Student: What surface of the target, a bacterial PqqD family protein, does this minibinder cover?

Target: MRIKSEYKLRDIAGEKMLVMHGKHCLDLTKVVMLNKSAEFLWIELFNKNFSCNDAALLLQEKFSITNERAMNDARNWIDSMIAVALIEE

Starting binder: QNEYTFDLELIRVNFDEKDPLRFGKGPRRHVFRFNPSDGGKVELLDEHLSPEYKKLIAAGMKALLEAVKAGDEKAIDKAIAAIYLTFKAWRKSQ

The two are predicted to dock like this:
Amino acid sequence: MRIKSEYKLRDIAGEKMLVMHGKHCLDLTKVVMLNKSAEFLWIELFNKNFSCNDAALLLQEKFSITNERAMNDARNWIDSMIAVALIEE
Amino acid sequence: QNEYTFDLELIRVNFDEKDPLRFGKGPRRHVFRFNPSDGGKVELLDEHLSPEYKKLIAAGMKALLEAVKAGDEKAIDKAIAAIYLTFKAWRKSQ
């Protein structure tokens, strides 16, 4: 799976945000706010093909958490990012 | 008489109140719906904004819509910042 390449992470009002406004859809703007862990995964995985296990290993190493927690958190991150159309499978 | 609405969807990915480094289930969404007709009205779906904050957010939503039409990315970020900071202030006041 990949993070969609057309979005850039922006610093807005002290938050890390992804701003999604369509050139063809002027009636909706989406702003996705990332926490520190989601920001880290975005930076590390942008422009890469990755699996849930790849994301979990990054979390496990960076935050010194168990593999079980890292796998659960990676799955939740991926599912949420797919739900907001920021990851393509 | 056609009414157009412009929505801003604020989405927090995987918020966890107890551990900001964790990933809770699903994204958390707040939707602001702006109607530029009749002086520009805004509603926050599923919640009731105080009238004072409603006026401020409506002004921000108007600025956001104009910035999106112009494709002005700096103006878009500025408008989002104003809306978000006003929304945070309103939430803290509740």

Tutor: Its first strand pairs with the target strand around Val31, a loop lies against helices bearing Ala38 and Trp77, and its second helix covers the sheet around Ile12 and Val19. Every structure and binding outcome here is computed, not measured.

Student: Binder Asn14 hydrogen-bonds to target Asn76 and Ser80; binder Tyr84 hydrogen-bonds to Glu15 and rests on Met17 and Met33. Should I expect N14D with Y84F to boost binding?

Tutor: No, expect no real change. Asp14 shifts to target Asn35, and Phe84 keeps the packing, suggesting the lost hydrogen bonds are dispensable.

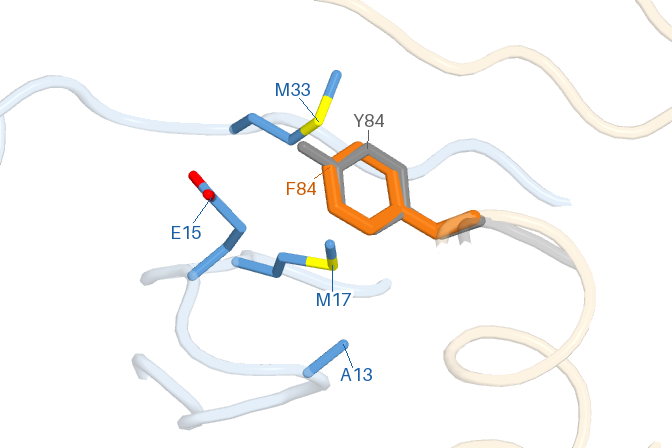
Y84F beside target Glu15, Met17 and Met33, with the old side chain gray, the new orange and target residues blue. Throughout, dashed lines are the polar contacts of just the one model drawn; a bond that most other predictions lack is treated as absent in the text.

Student: Binder Asp7 pairs with the target backbone, while Glu73 forms a salt bridge with target Arg10 and a hydrogen bond with His21. How does D7N with E73R compare with the running best?

Tutor: It probably matches it. Asn7 keeps the backbone pairing. Arg73 puts like charge near target Arg10, so that bridge seems inessential.

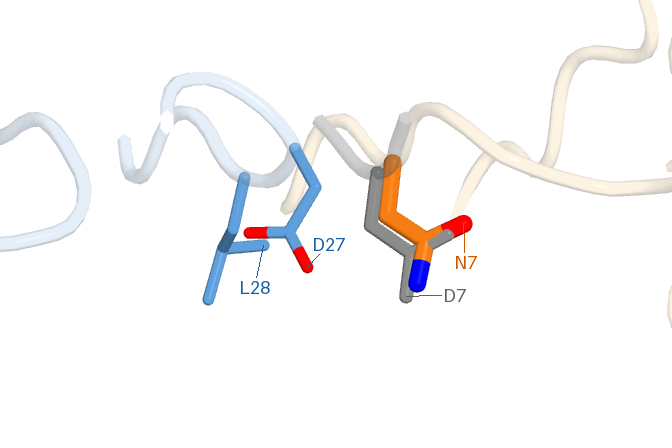
D7N beside target Asp27 and Leu28.

Student: Binder Glu9 lies against target Leu28 and Lys30, and Ile76 against His21. Is weaker binding predicted for E9S with I76Y?

Tutor: Yes, weaker binding is predicted. Ser9 keeps its backbone bonds but loses the packing, presumably being too short, and Tyr76 meets target Val19 instead. Either could be responsible.

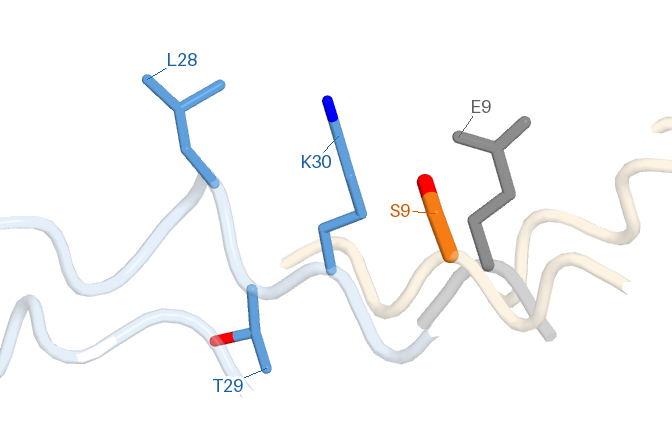
E9S beside target Leu28, Thr29 and Lys30.

Student: Binder Leu8 sits on target Thr29, and Lys25 grazes Asn76. Would L8R with K25E make the binder better?

Tutor: Probably not; it looks far worse. The binder docks differently, with Arg8 bonding to target Ser80 and Glu25 finding no steady partner. A long, charged side chain may not suit leucine's place.

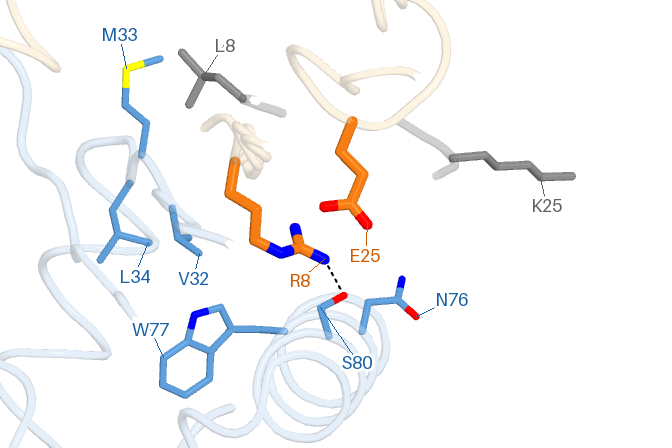
L8R and K25E near target Met33, Asn76 and Ser80, with the old binder laid onto the new pose.

Student: Binder Gly24 skims target Asn76, and Tyr84 covers the two methionines. Is G24Y with Y84N worth synthesizing, going by predicted affinity?

Tutor: No, it is predicted to bind much worse. In an altered pose, Tyr24 has no stable contact and Asn84 bonds to the target backbone at Asp11 and Ala13. Losing the ring, or the glycine's flexibility, could explain it.

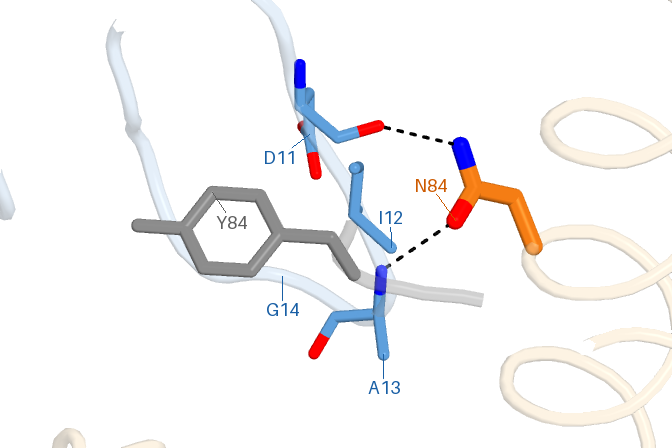
Y84N near target Asp11 and Ala13, with the old binder laid onto the new pose.

Student: Binder Arg22 forms a salt bridge with target Asp73 and a backbone bond with Asn35; Asp77 bridges to target Arg10. Should I expect a boost from R22P with D77N?

Tutor: No, expect a steep decline. Asn77 still hydrogen-bonds to Arg10, but both bridges go and neighboring loop contacts loosen, perhaps because proline lacks a backbone NH and restricts the loop.

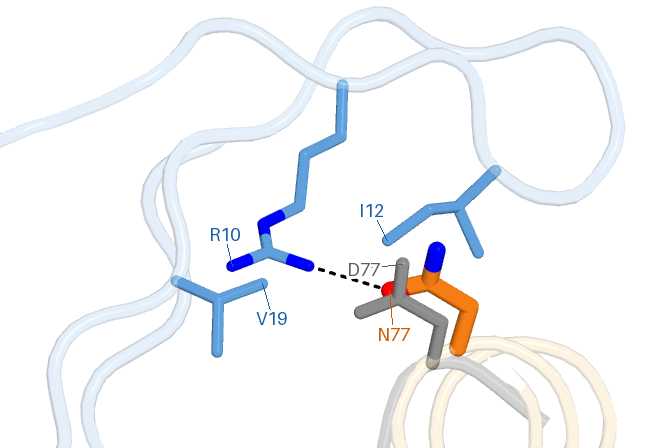
D77N beside target Arg10, Ile12 and Val19.

Student: Evaluate N14S with R22H, at the binder residues that reach target Ser80 and Asp73, respectively.

Tutor: It probably falls far below the running best. The binder repositions, Ser14 brushing target Leu28 and His22 holding nothing steadily. Since round one tolerates a change at 14, I suspect the arginine's loss.

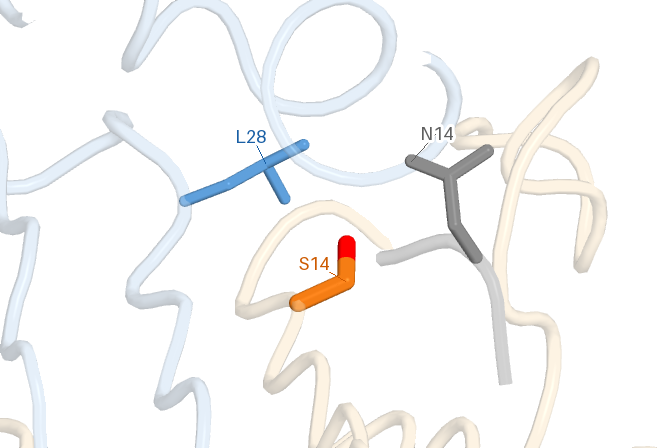
N14S near target Leu28, with the old binder laid onto the new pose.

Student: Binder Phe6 rests on target Leu26 and Asp27, and Tyr84 on Glu15 and the methionines. Is weaker binding expected from F6Q with Y84E?

Tutor: Yes, much weaker binding is expected, and no reliable pose emerges. Both rings are gone, and Glu84 might repel target Glu15.

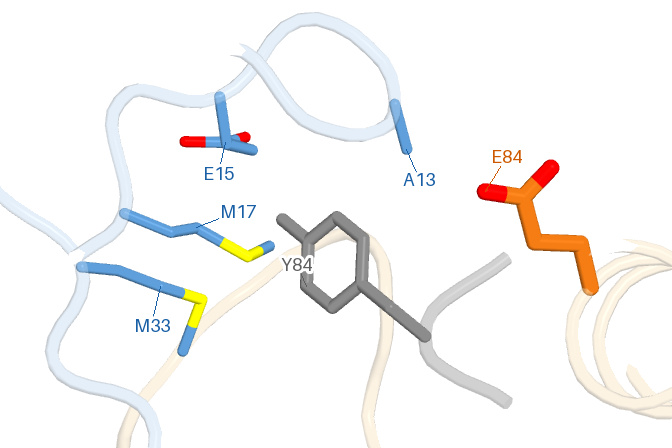
Y84E near target Glu15, Met17 and Met33, with the variant laid onto the earlier pose.

Student: Would L8R with R22F, replacing the binder's partners for target Thr29 and Asp73, improve things?

Tutor: Probably not; it looks far worse. The pose changes, leaving Arg8 grazing target Asn76 and Phe22 without a lasting contact. Phenylalanine cannot form the salt bridge, though either substitution might be the cause.

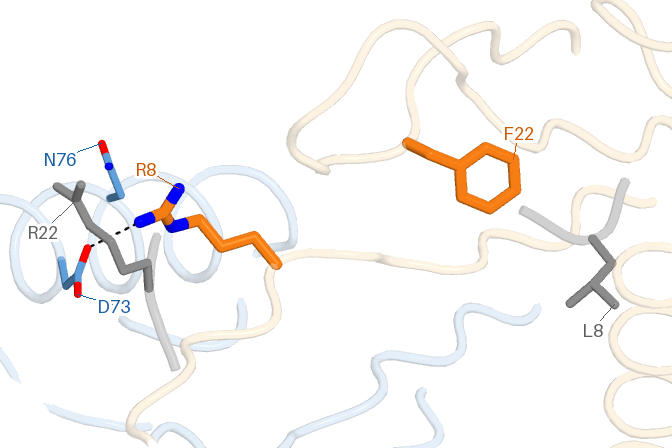
L8R and R22F near target Asp73 and Asn76, with the old binder laid onto the new pose.

Student: Binder Ile11 touches target Lys30, Val32 and Val84; Pro27 touches Ser80 and Val84. Does its predicted affinity make I11R with P27Q worth synthesizing?

Tutor: Probably not; predicted binding looks unchanged. Both lose their packing, but Arg11 keeps its backbone bonds to target Val31 and Met33, which may matter more.

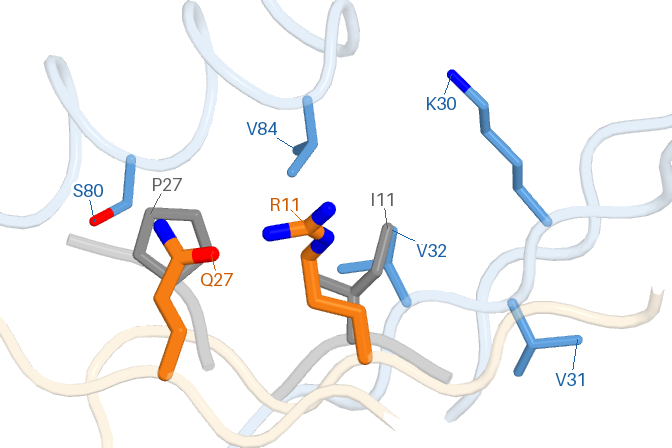
I11R and P27Q beside target Lys30, Val32, Ser80 and Val84.

Student: Binder Leu21 touches target Phe63 and Ser37, while Phe23 nestles among Ala38, Leu41, Leu59 and Trp77. Should I expect L21N with F23L to boost binding?

Tutor: Yes, a boost is likely, and this becomes the running best. Asn21 keeps the backbone bond to Ser37. Leu23 gives up target Leu41 but adds a backbone bond to Asp73, and binder Gly26 gains one to Ser80. The smaller side chain may let the loop settle, though neither substitution is tested alone.

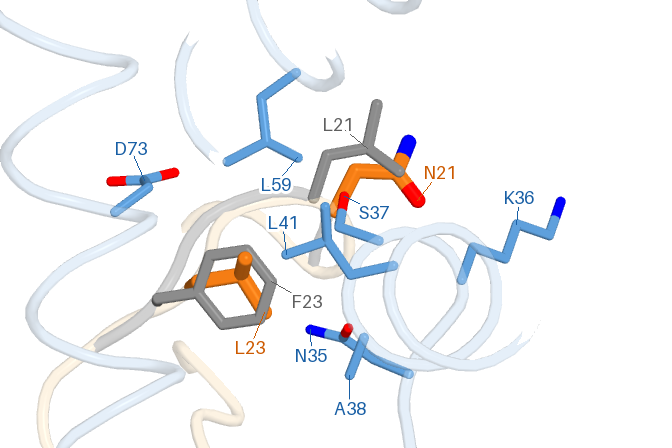
F23L and L21N beside target Ser37, Ala38, Leu41, Leu59 and Asp73.

Student: Binder Gly26 now bonds to target Ser80, and Leu8 still sits on Thr29. Evaluate L8H with G26Q against the new running best.

Tutor: It probably underperforms badly, with no dependable pose. The strand may need leucine, or the loop may need a bend that glycine allows.

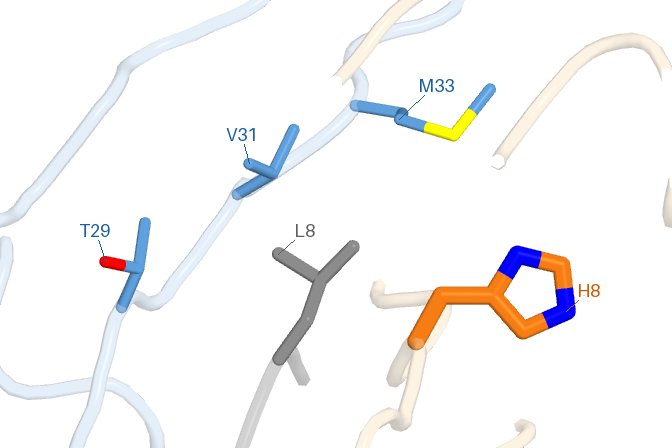
L8H near target Thr29, Val31 and Met33, with the variant laid onto the earlier pose.

Student: Binder Tyr4 only brushes target Leu26, as Lys88 does Glu15. Is weaker binding predicted for Y4N with K88Q?

Tutor: No, better binding is predicted, so both are carried forward. Neither new residue touches the target steadily, and the contacts don't explain the gain.

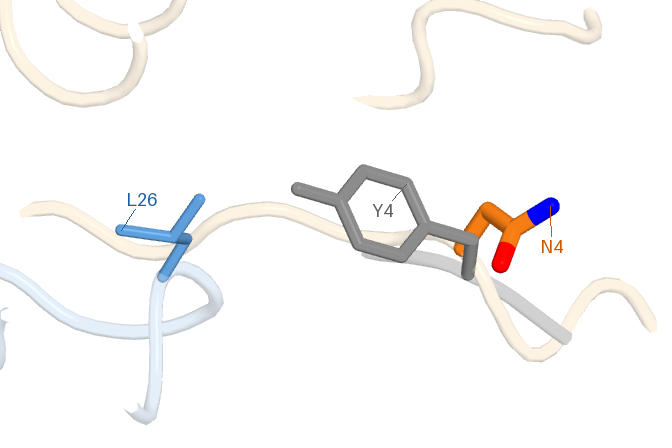
Y4N near target Leu26.

Student: By now binder Asn14 only skims target Asn76 and its surroundings, and Arg29 sits near the like-charged Lys30. Would N14L with R29Y help?

Tutor: Probably not; it looks worse. Leu14 leans on target Asn76 and Trp77, and Tyr29 grazes Ala83 and Val84. But binder Val13 loses Ser80 and Met81, so the new packing may displace a neighbor.

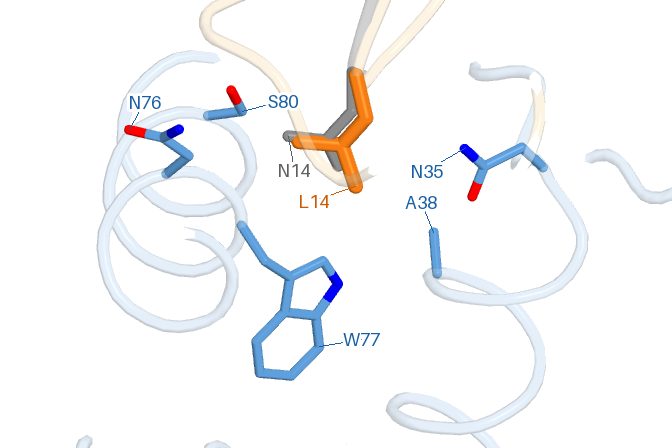
N14L beside target Asn76, Trp77 and Ser80.

Student: Binder Thr5 grazes target Asp27, and Phe6 spans Leu26, Asp27 and Thr29. Is T5W with F6I worth synthesizing?

Tutor: No, it is predicted to bind worse. Trp5 finds no regular partner, Ile6 keeps only Leu26, and binder Asp7 loses its backbone bond to Asp27. The broad ring may steady this end of the strand.

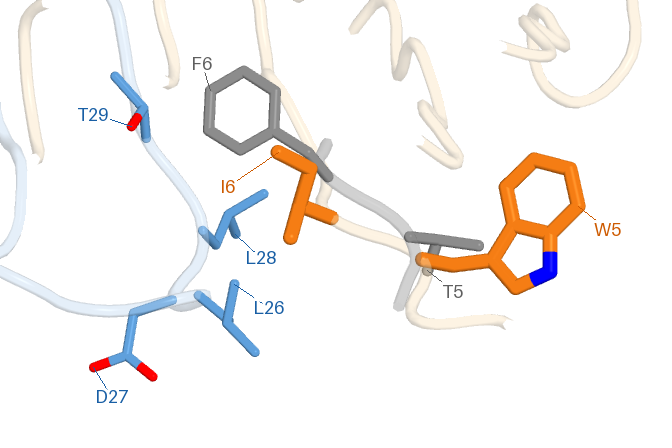
F6I and T5W beside target Leu26, Asp27 and Thr29.

Student: Binder Leu23 reaches target Leu59 and Trp77, and Asp77 bridges to Arg10. Should I expect a boost from L23I with D77V?

Tutor: No, expect a decline. Ile23 misses Leu59, Val77 keeps its packing without the bridge, and binder Gly26 lets go of Ser80. Either the altered branching or the lost charge could be responsible.

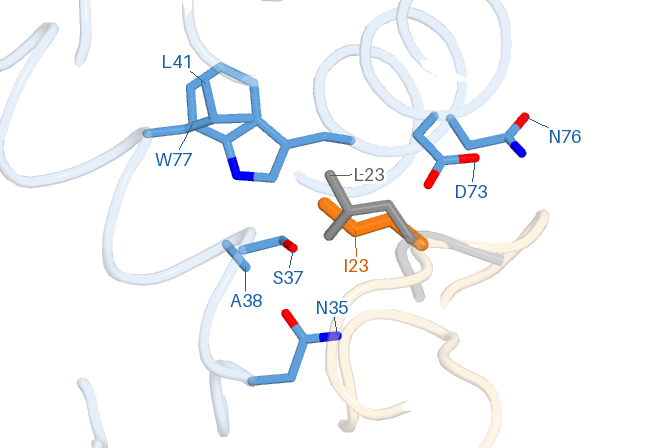
L23I beside target Ala38, Asp73 and Trp77.

Student: Which design comes out best overall?

Tutor: Round thirteen's, carrying Y4N, L21N, F23L and K88Q. It is predicted to bind better than the start, with a confidently modelled interface.

Final binder: QNENTFDLELIRVNFDEKDPNRLGKGPRRHVFRFNPSDGGKVELLDEHLSPEYKKLIAAGMKALLEAVKAGDEKAIDKAIAAIYLTFQAWRKSQ

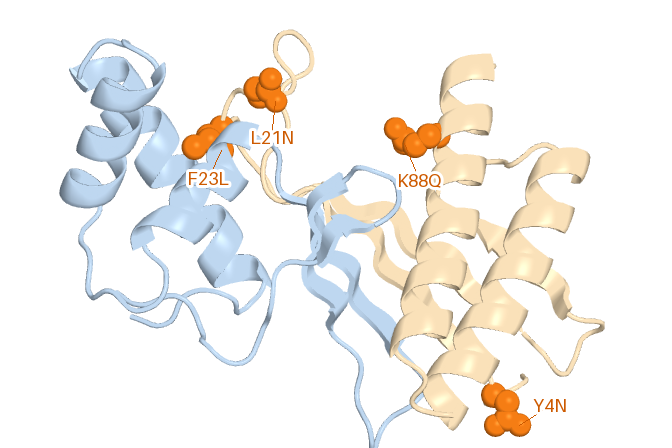
The final complex, with the target pale blue, the binder pale orange and side chains that differ from the start as orange spheres.

Student: So what does this target want from a binder?

Tutor: With the caution that every substitution comes paired, the predictions favor a strand whose backbone bonds to target Asp27 through Met33, supported by binder Phe6, Leu8 and Glu9. In the binder's loop, they favor Arg22 facing target Asp73, leucine at 23 against Leu59 and Trp77 alongside Asn21, and glycines at 24 and 26. On its helix, they favor Asp77 facing target Arg10 and an aromatic ring at 84 over Met17 and Met33.

Binder positions 7, 11, 27 and 73 look tolerant. The predictions argue against basic residues at 8, replacing Arg22, removing the charge at 77, and trading the rings at 6 and 84 for smaller or polar side chains.